User: A loop tryptophan stands out at this site on a TPM domain-containing protein from Alcaligenaceae. How does the nanobody meet it?

Target: MAGNKWEWIGLDGLDGWWLSRRVFSKAMLERLTQKIHSSEQRHAGELVLAIEHDTPGHSRDTATRALEVFGRLKVWDTPLRTGLLLYISLNKHKFEIIADRGIQVEAAKWEEICSLLQSRFAAREYEQGLLQAIETIEEMLQNTCGSGAGPDDGQNHLPDAPVLL

Starting nanobody: EVQLVESGGGLVQAGGSLRLSCAASGFSISIAFMYWYRQAPGKEREWVAAISSDGSTSYADSVKGRFTISRDNSKNTVYLQMNSLKPEDTAVYYCNVANPGRRFALLDYWGQGTQVTVSS

Structure prediction before any mutation:
Amino acid sequence: MAGNKWEWIGLDGLDGWWLSRRVFSKAMLERLTQKIHSSEQRHAGELVLAIEHDTPGHSRDTATRALEVFGRLKVWDTPLRTGLLLYISLNKHKFEIIADRGIQVEAAKWEEICSLLQSRFAAREYEQGLLQAIETIEEMLQNTCGSGAGPDDGQNHLPDAPVLL
Amino acid sequence: EVQLVESGGGLVQAGGSLRLSCAASGFSISIAFMYWYRQAPGKEREWVAAISSDGSTSYADSVKGRFTISRDNSKNTVYLQMNSLKPEDTAVYYCNVANPGRRFALLDYWGQGTQVTVSS
């Protein structure tokens, strides 16, 4: 069932949506926020984590939805085009990554991050997977976008807190 | 195939107005992020304005209040209305799209540019 879509397979007999809802507590989201916040002080890259409980529209795929979220959350509006969206659809068990043009990273690195998340979520290690993915992403952004922070800092500040949709 | 064709450039006196158009083909601007950039002789290309898929806009400080980006999805066209033009606005203006043509990363596509010359 694996393909180019980044999804996790629920092994439980229950809807993954219900289980995921119980996992994404306020305390967990705060820990994710702190991880993103502390890391993004060091580079021009801006990771936005969006978690959508119930992705709308049966005729709309998650890639299209992620583009809408990218627009709505203004991830496109950074001084150096260094916005990055990690979108998670809880009810569809899928992730999407959208990197703006200022983030010059090989597709293989993104695939590695997605594979990590897929594996962790399949094992129900949701927070651990996200924290590890965030750490990996933030190191990559520091290595790729760090030199861009000086001349144009403070133009746009995207949310560090996960956005619940 | 993605194509962007700018038009509407020309010579105008300081204080005047021009409207640039960017006709897009090969994709729908309704789901894309569209930008105007400009490049003056001997300078690096700089961002001017942007319009998101949901119609939200953003502007460089140097043009804020004078320039307006807009779009017409039915014509698949983006516009830049330039008012109160100054000699320092003289540049080649480029239409640009950030388009989801690849996994993970948005792709850049650029038009050929249209010359705007503002005389004193």

Reply: The structures and binding effects here are all computed, not measured. Numbering runs sequentially along each chain, without an antibody scheme.

That tryptophan, target W76, lies against binder F33 in CDR1 and A50, S52 and S58 in CDR2. In CDR3, F104 and L106 form backbone hydrogen bonds with target strand residue A99, while D108 pairs with target R101. Each trial is compared with the best design so far, the incumbent.

User: Would you expect S52L, S58Q and F104L to help this binder engage the target?

Reply: No, they should greatly hinder engagement. Both serines touch target W76, with S52 hydrogen-bonding to it and S58 to target D77. F104 nestles among target W6, I97, W110, E111 and C114. The variant cannot be placed reliably, and the three effects cannot be separated.

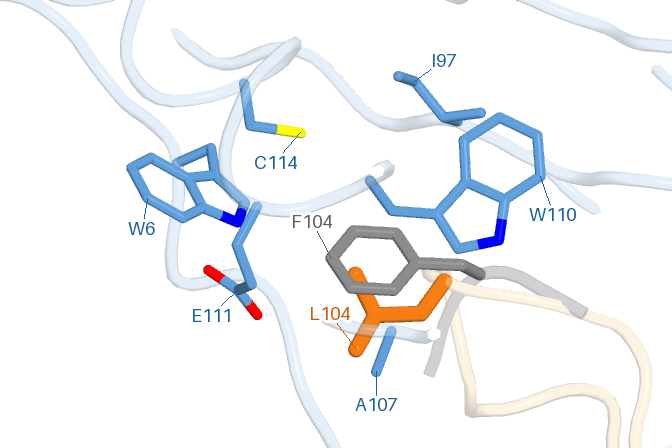
F104L, with the old side chain gray, the new one orange, and target residues including W6, I97 and W110 blue. Each close-up shows one of several predicted models, with close polar atoms joined by dashes; the text follows the consensus of the predictions, so the two can differ.

User: Gain, loss or no change from S53R and F104T?

Reply: A large predicted loss, with no dependable binding arrangement. S53 only grazes target G71, where arginine may be too bulky, and threonine probably cannot cover the surface that F104's ring does.

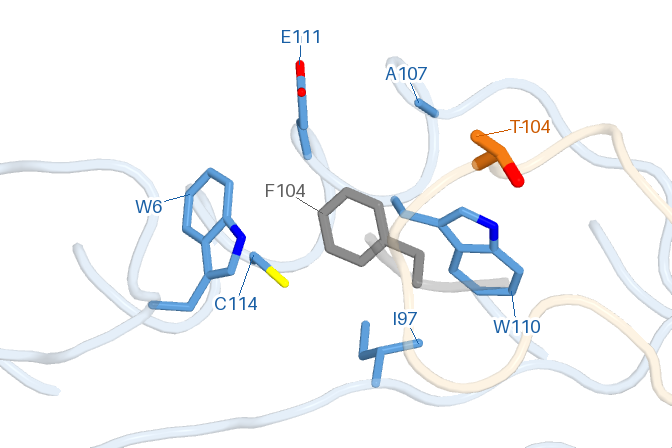
F104T, overlaid on the incumbent's pose, near target W6, I97 and W110.

User: Is binding impaired by F104L and D108N?

Reply: Yes, predicted binding is severely impaired, and the pose is uncertain. Asparagine lacks the charge behind D108's salt bridge to target R101, while leucine removes the aromatic ring beside target W6 and W110. Either could be responsible.

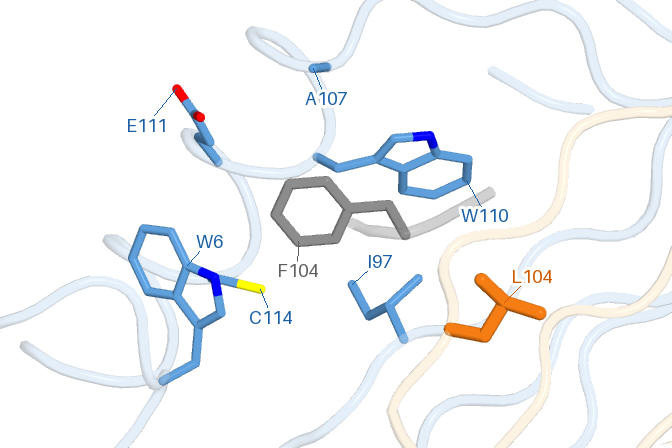
F104L, set on the incumbent's pose, among target W6, W110 and C114.

User: Suppose S56D, S58R and F104Y were present. Would this become a poorer binder?

Reply: No, a better one in the prediction, and it becomes the incumbent. In CDR2, D56 rests against target W76, which serine only brushes, and R58 replaces a hydrogen bond to target D77 with a salt bridge. Y104 keeps the backbone bond and most of the packing, trading target C114 for A107.

Some contacts lapse: binder Y35's hydrogen bond to the target W76 backbone, A50's packing against that tryptophan, and framework W47's against target R81. The new charge pair may compensate, but no mutation is isolated.

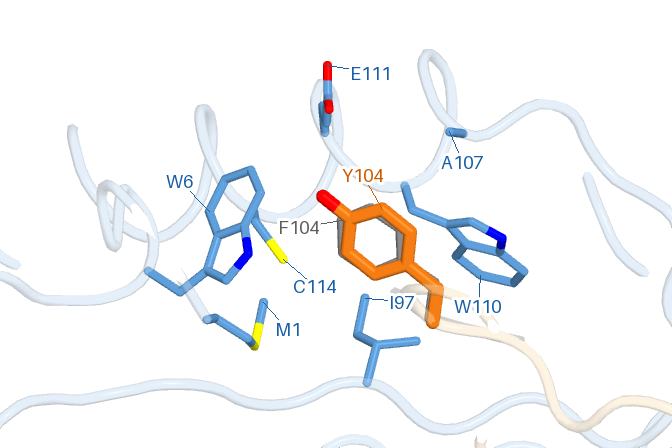
F104Y beside target W6, I97, A107, W110 and E111.

User: Would you expect R58H to help?

Reply: No, it should hinder engagement badly, leaving no trustworthy pose. R58 lies along target W76 and pairs with target D77. Histidine is shorter and mostly neutral, so it probably cannot sustain that salt bridge.

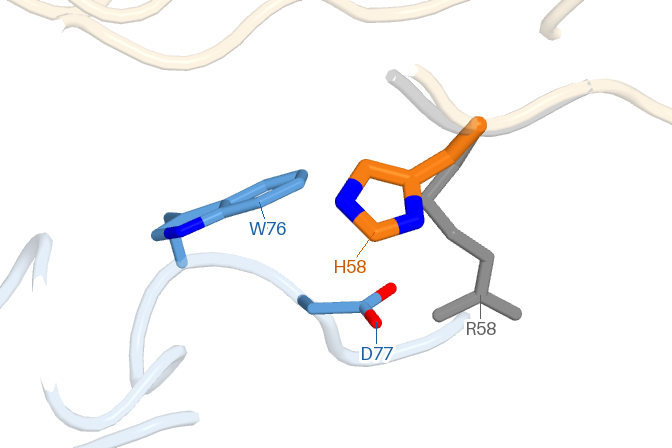
R58H, overlaid on the incumbent's pose, with target W76 and D77.

User: Gain, loss or no change from L106Y and D108Y?

Reply: A large computed loss, with the complex unresolved. L106 fits against target F70, I98, D100 and R101, where tyrosine may be too big. D108Y also removes the charge facing target R101.

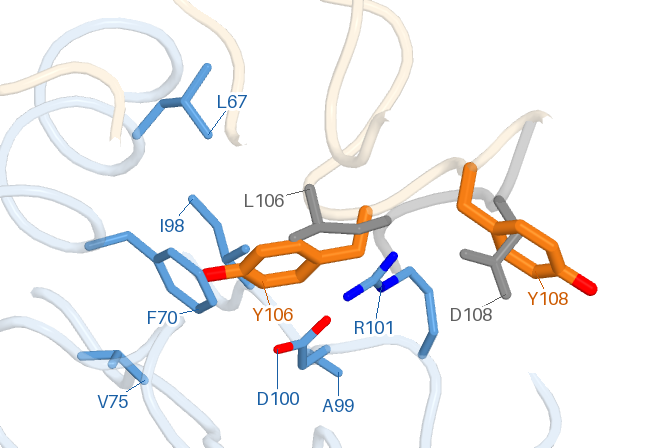
L106Y and D108Y, set on the incumbent's pose, near target F70, I98 and R101.

User: Is binding impaired by F33Y?

Reply: Yes, heavily, according to the prediction. F33 sits against target L67, F70, G71 and W76. Adding just a hydroxyl leaves no convincing pose, suggesting that this snug, largely nonpolar spot lacks room or a partner for it.

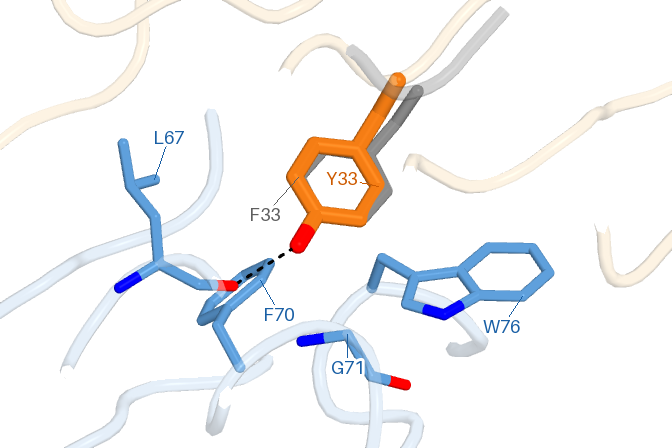
F33Y among target L67, F70, G71 and W76.

User: Suppose S52M were present. Would the binder be poorer?

Reply: Yes, it is predicted to be much poorer. Methionine touches target W76 as serine does, but binder Y35 loses its packing against target R81, and binder R58 against target D77. The longer side chain may displace its neighbours.

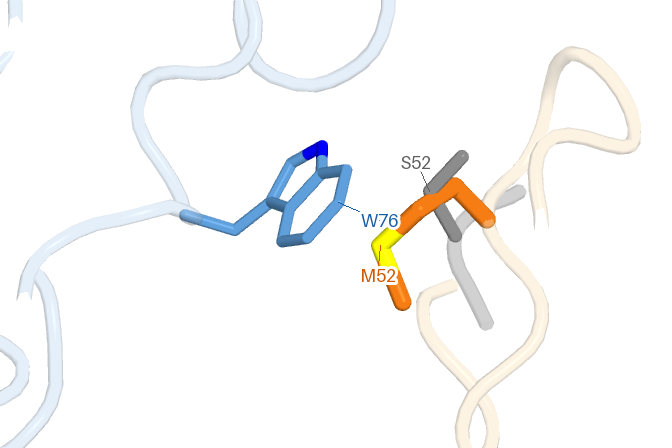
S52M beside target W76.

User: Would you expect P100E and Y104F to help engagement?

Reply: No, they should hinder it greatly, and the binder's placement becomes doubtful. P100 in CDR3 touches target L67, an unpromising partner for glutamate. Y104F restores the starting ring beside target W6 and W110, so suspicion leans toward P100E, though this trial does not isolate it.

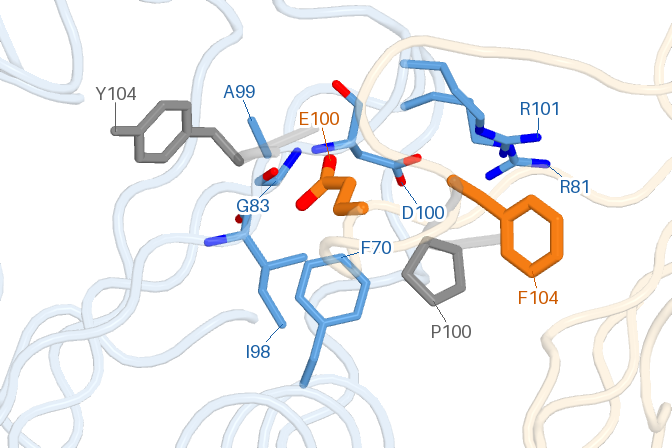
Y104F and P100E, overlaid on the incumbent's pose, with target F70, I98 and R101.

User: Gain, loss or no change from S52V?

Reply: A predicted loss. Valine still meets target W76, and binder P100 gains contact with target M1, so the contacts do not explain the decline. Position 52 may simply prefer something small and polar.

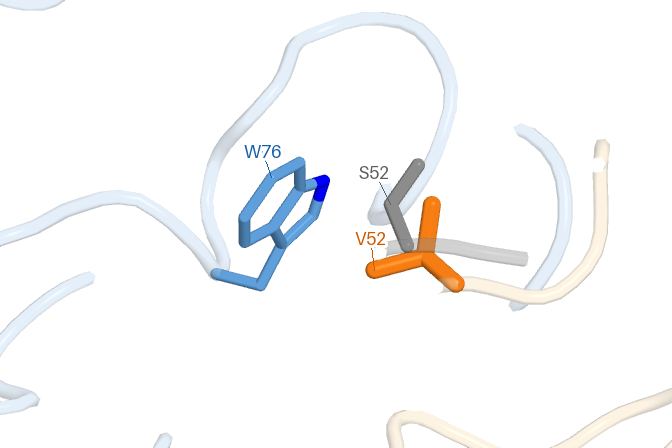
S52V next to target W76.

User: Is binding impaired by L106P?

Reply: Yes, modelled binding falls sharply, with no reliable pose. L106 supplies both side-chain packing and a backbone hydrogen bond with target A99. Proline lacks an amide hydrogen and constrains the chain, so it probably disrupts this strand-like pairing.

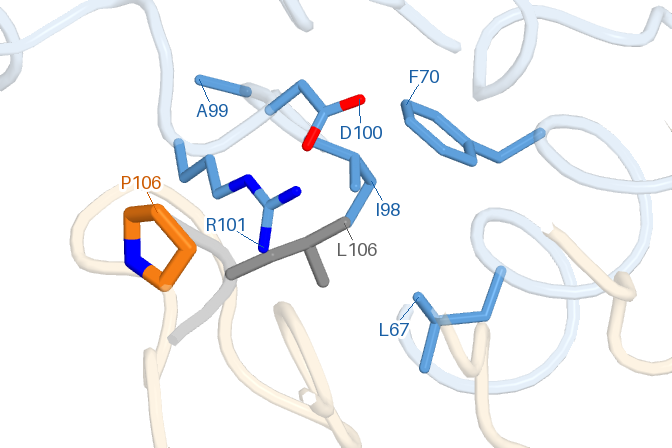
L106P near target F70, I98, A99 and D100.

User: Suppose Y35N, S52K and D56Q were present. Would the binder be poorer?

Reply: Yes, far poorer as computed, with no clear docking position. Y35 in CDR1 lies against target R81 and R101 and hydrogen-bonds to the latter, which asparagine may be too short to do. The other mutations alter size and charge beside target W76, so any could contribute.

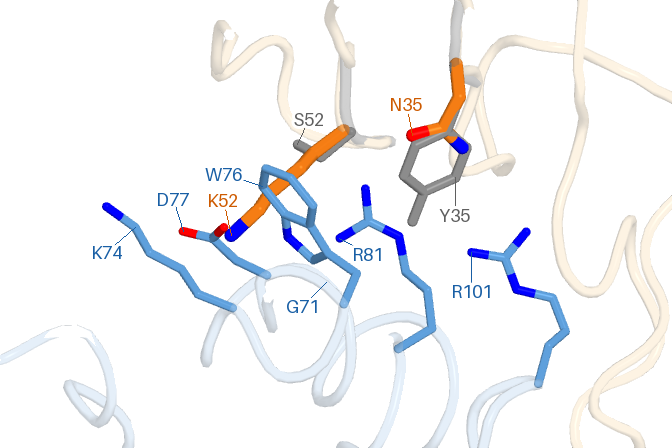
Y35N and S52K, set on the incumbent's pose, with target W76, R81 and R101.

User: Would you expect D108P to help?

Reply: No, it should strongly hinder engagement, and no credible pose emerges. Proline cannot replace D108's salt bridge to target R101, and it may also distort CDR3.

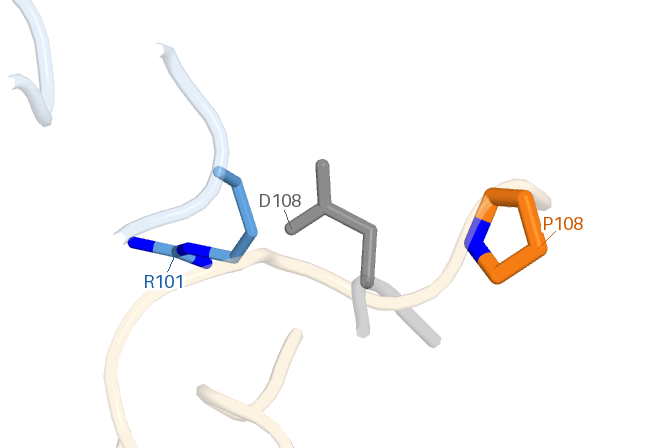
D108P, overlaid on the incumbent's pose, beside target R101.

User: Gain, loss or no change from R102S and D108E?

Reply: A predicted gain, and both join the incumbent. E108 keeps the salt bridge to target R101, although binder L106 stops touching that arginine. Position 102 in CDR3 has no consistent target contact before or after. Glutamate's reach might help, but the contacts offer no clear explanation or way to divide the credit.

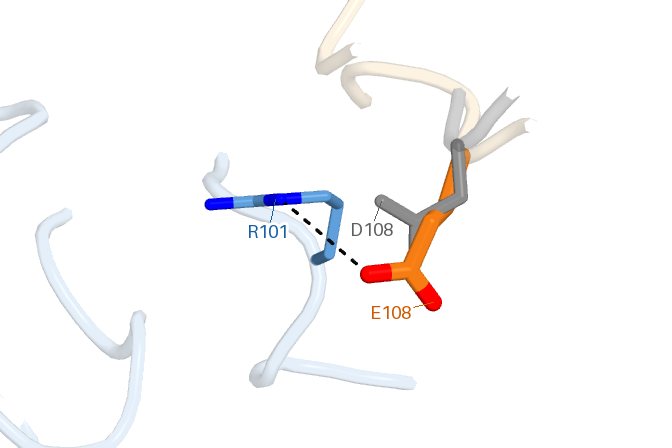
D108E beside target R101.

User: Is binding impaired by S53N?

Reply: Not at all; predicted binding is enhanced, and the mutation is carried forward. Where serine merely skims target G71, asparagine hydrogen-bonds to the backbone of target L67. Its longer polar side chain seems suited to reaching that helix.

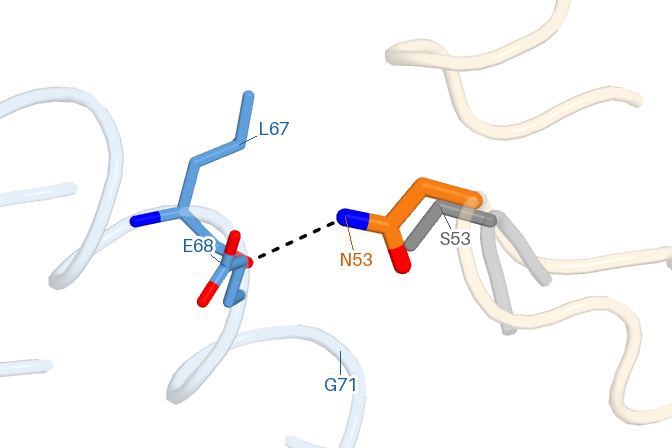
S53N with target L67, E68 and G71.

User: Suppose N99D and A105T were present. Would the binder be poorer?

Reply: No, it is expected to be about as good, so the incumbent stays. In CDR3, A105 hardly reaches target A99, whereas T105 hydrogen-bonds to target W110. Binder A50 loses contact with target W76, perhaps offsetting that bond. Binder position 99 makes no lasting contact either way.

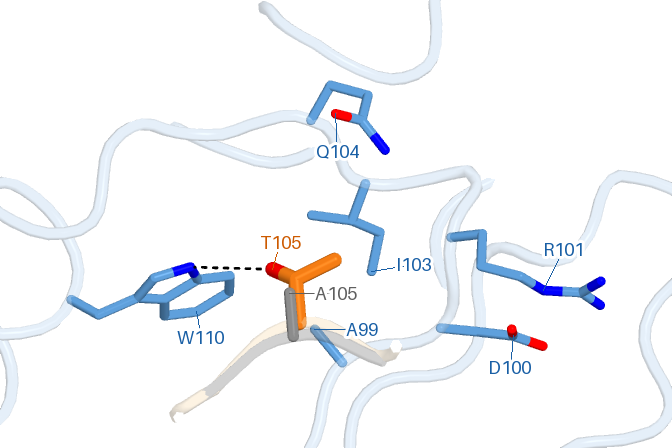
A105T near target A99, Q104 and W110.

User: Which design is best overall?

Reply: The one carrying S53N, S56D, S58R, R102S, F104Y and D108E. It is predicted to bind far better than the start, with a confidently modelled interface.

Its sequence: EVQLVESGGGLVQAGGSLRLSCAASGFSISIAFMYWYRQAPGKEREWVAAISNDGDTRYADSVKGRFTISRDNSKNTVYLQMNSLKPEDTAVYYCNVANPGSRYALLEYWGQGTQVTVSS

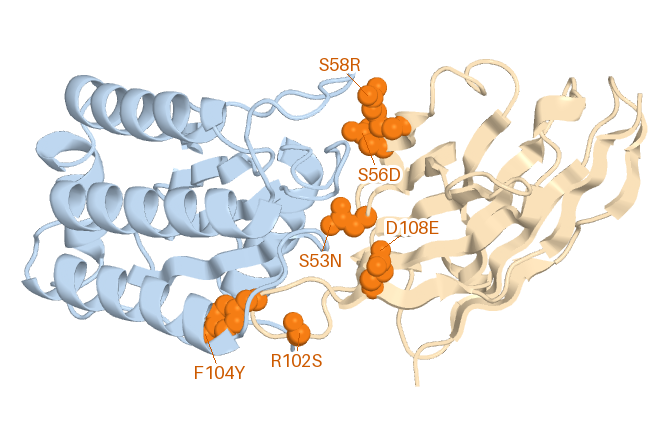
The whole final complex, with the target pale blue, the binder pale orange and side chains that differ from the start as orange spheres.

User: What does this target want from a binder?

Reply: Around target W76, the predictions favor phenylalanine at binder position 33 and a small serine at 52. Polar partners border them: binder N53 meets the target L67 backbone, while binder D56 and R58 pair with target K74 and D77 in the final model.

Along the target strand, they favor an aromatic ring at 104 and leucine at 106, both backbone-bonded to target A99. Target R101 is best served by an acidic residue at 108, alongside binder Y35.

They argue against tyrosine at 33, extra bulk at 52, histidine at 58 and proline at 106 or 108. Nonaromatic residues at 104 also look unfavorable, though they appear only together with other mutations.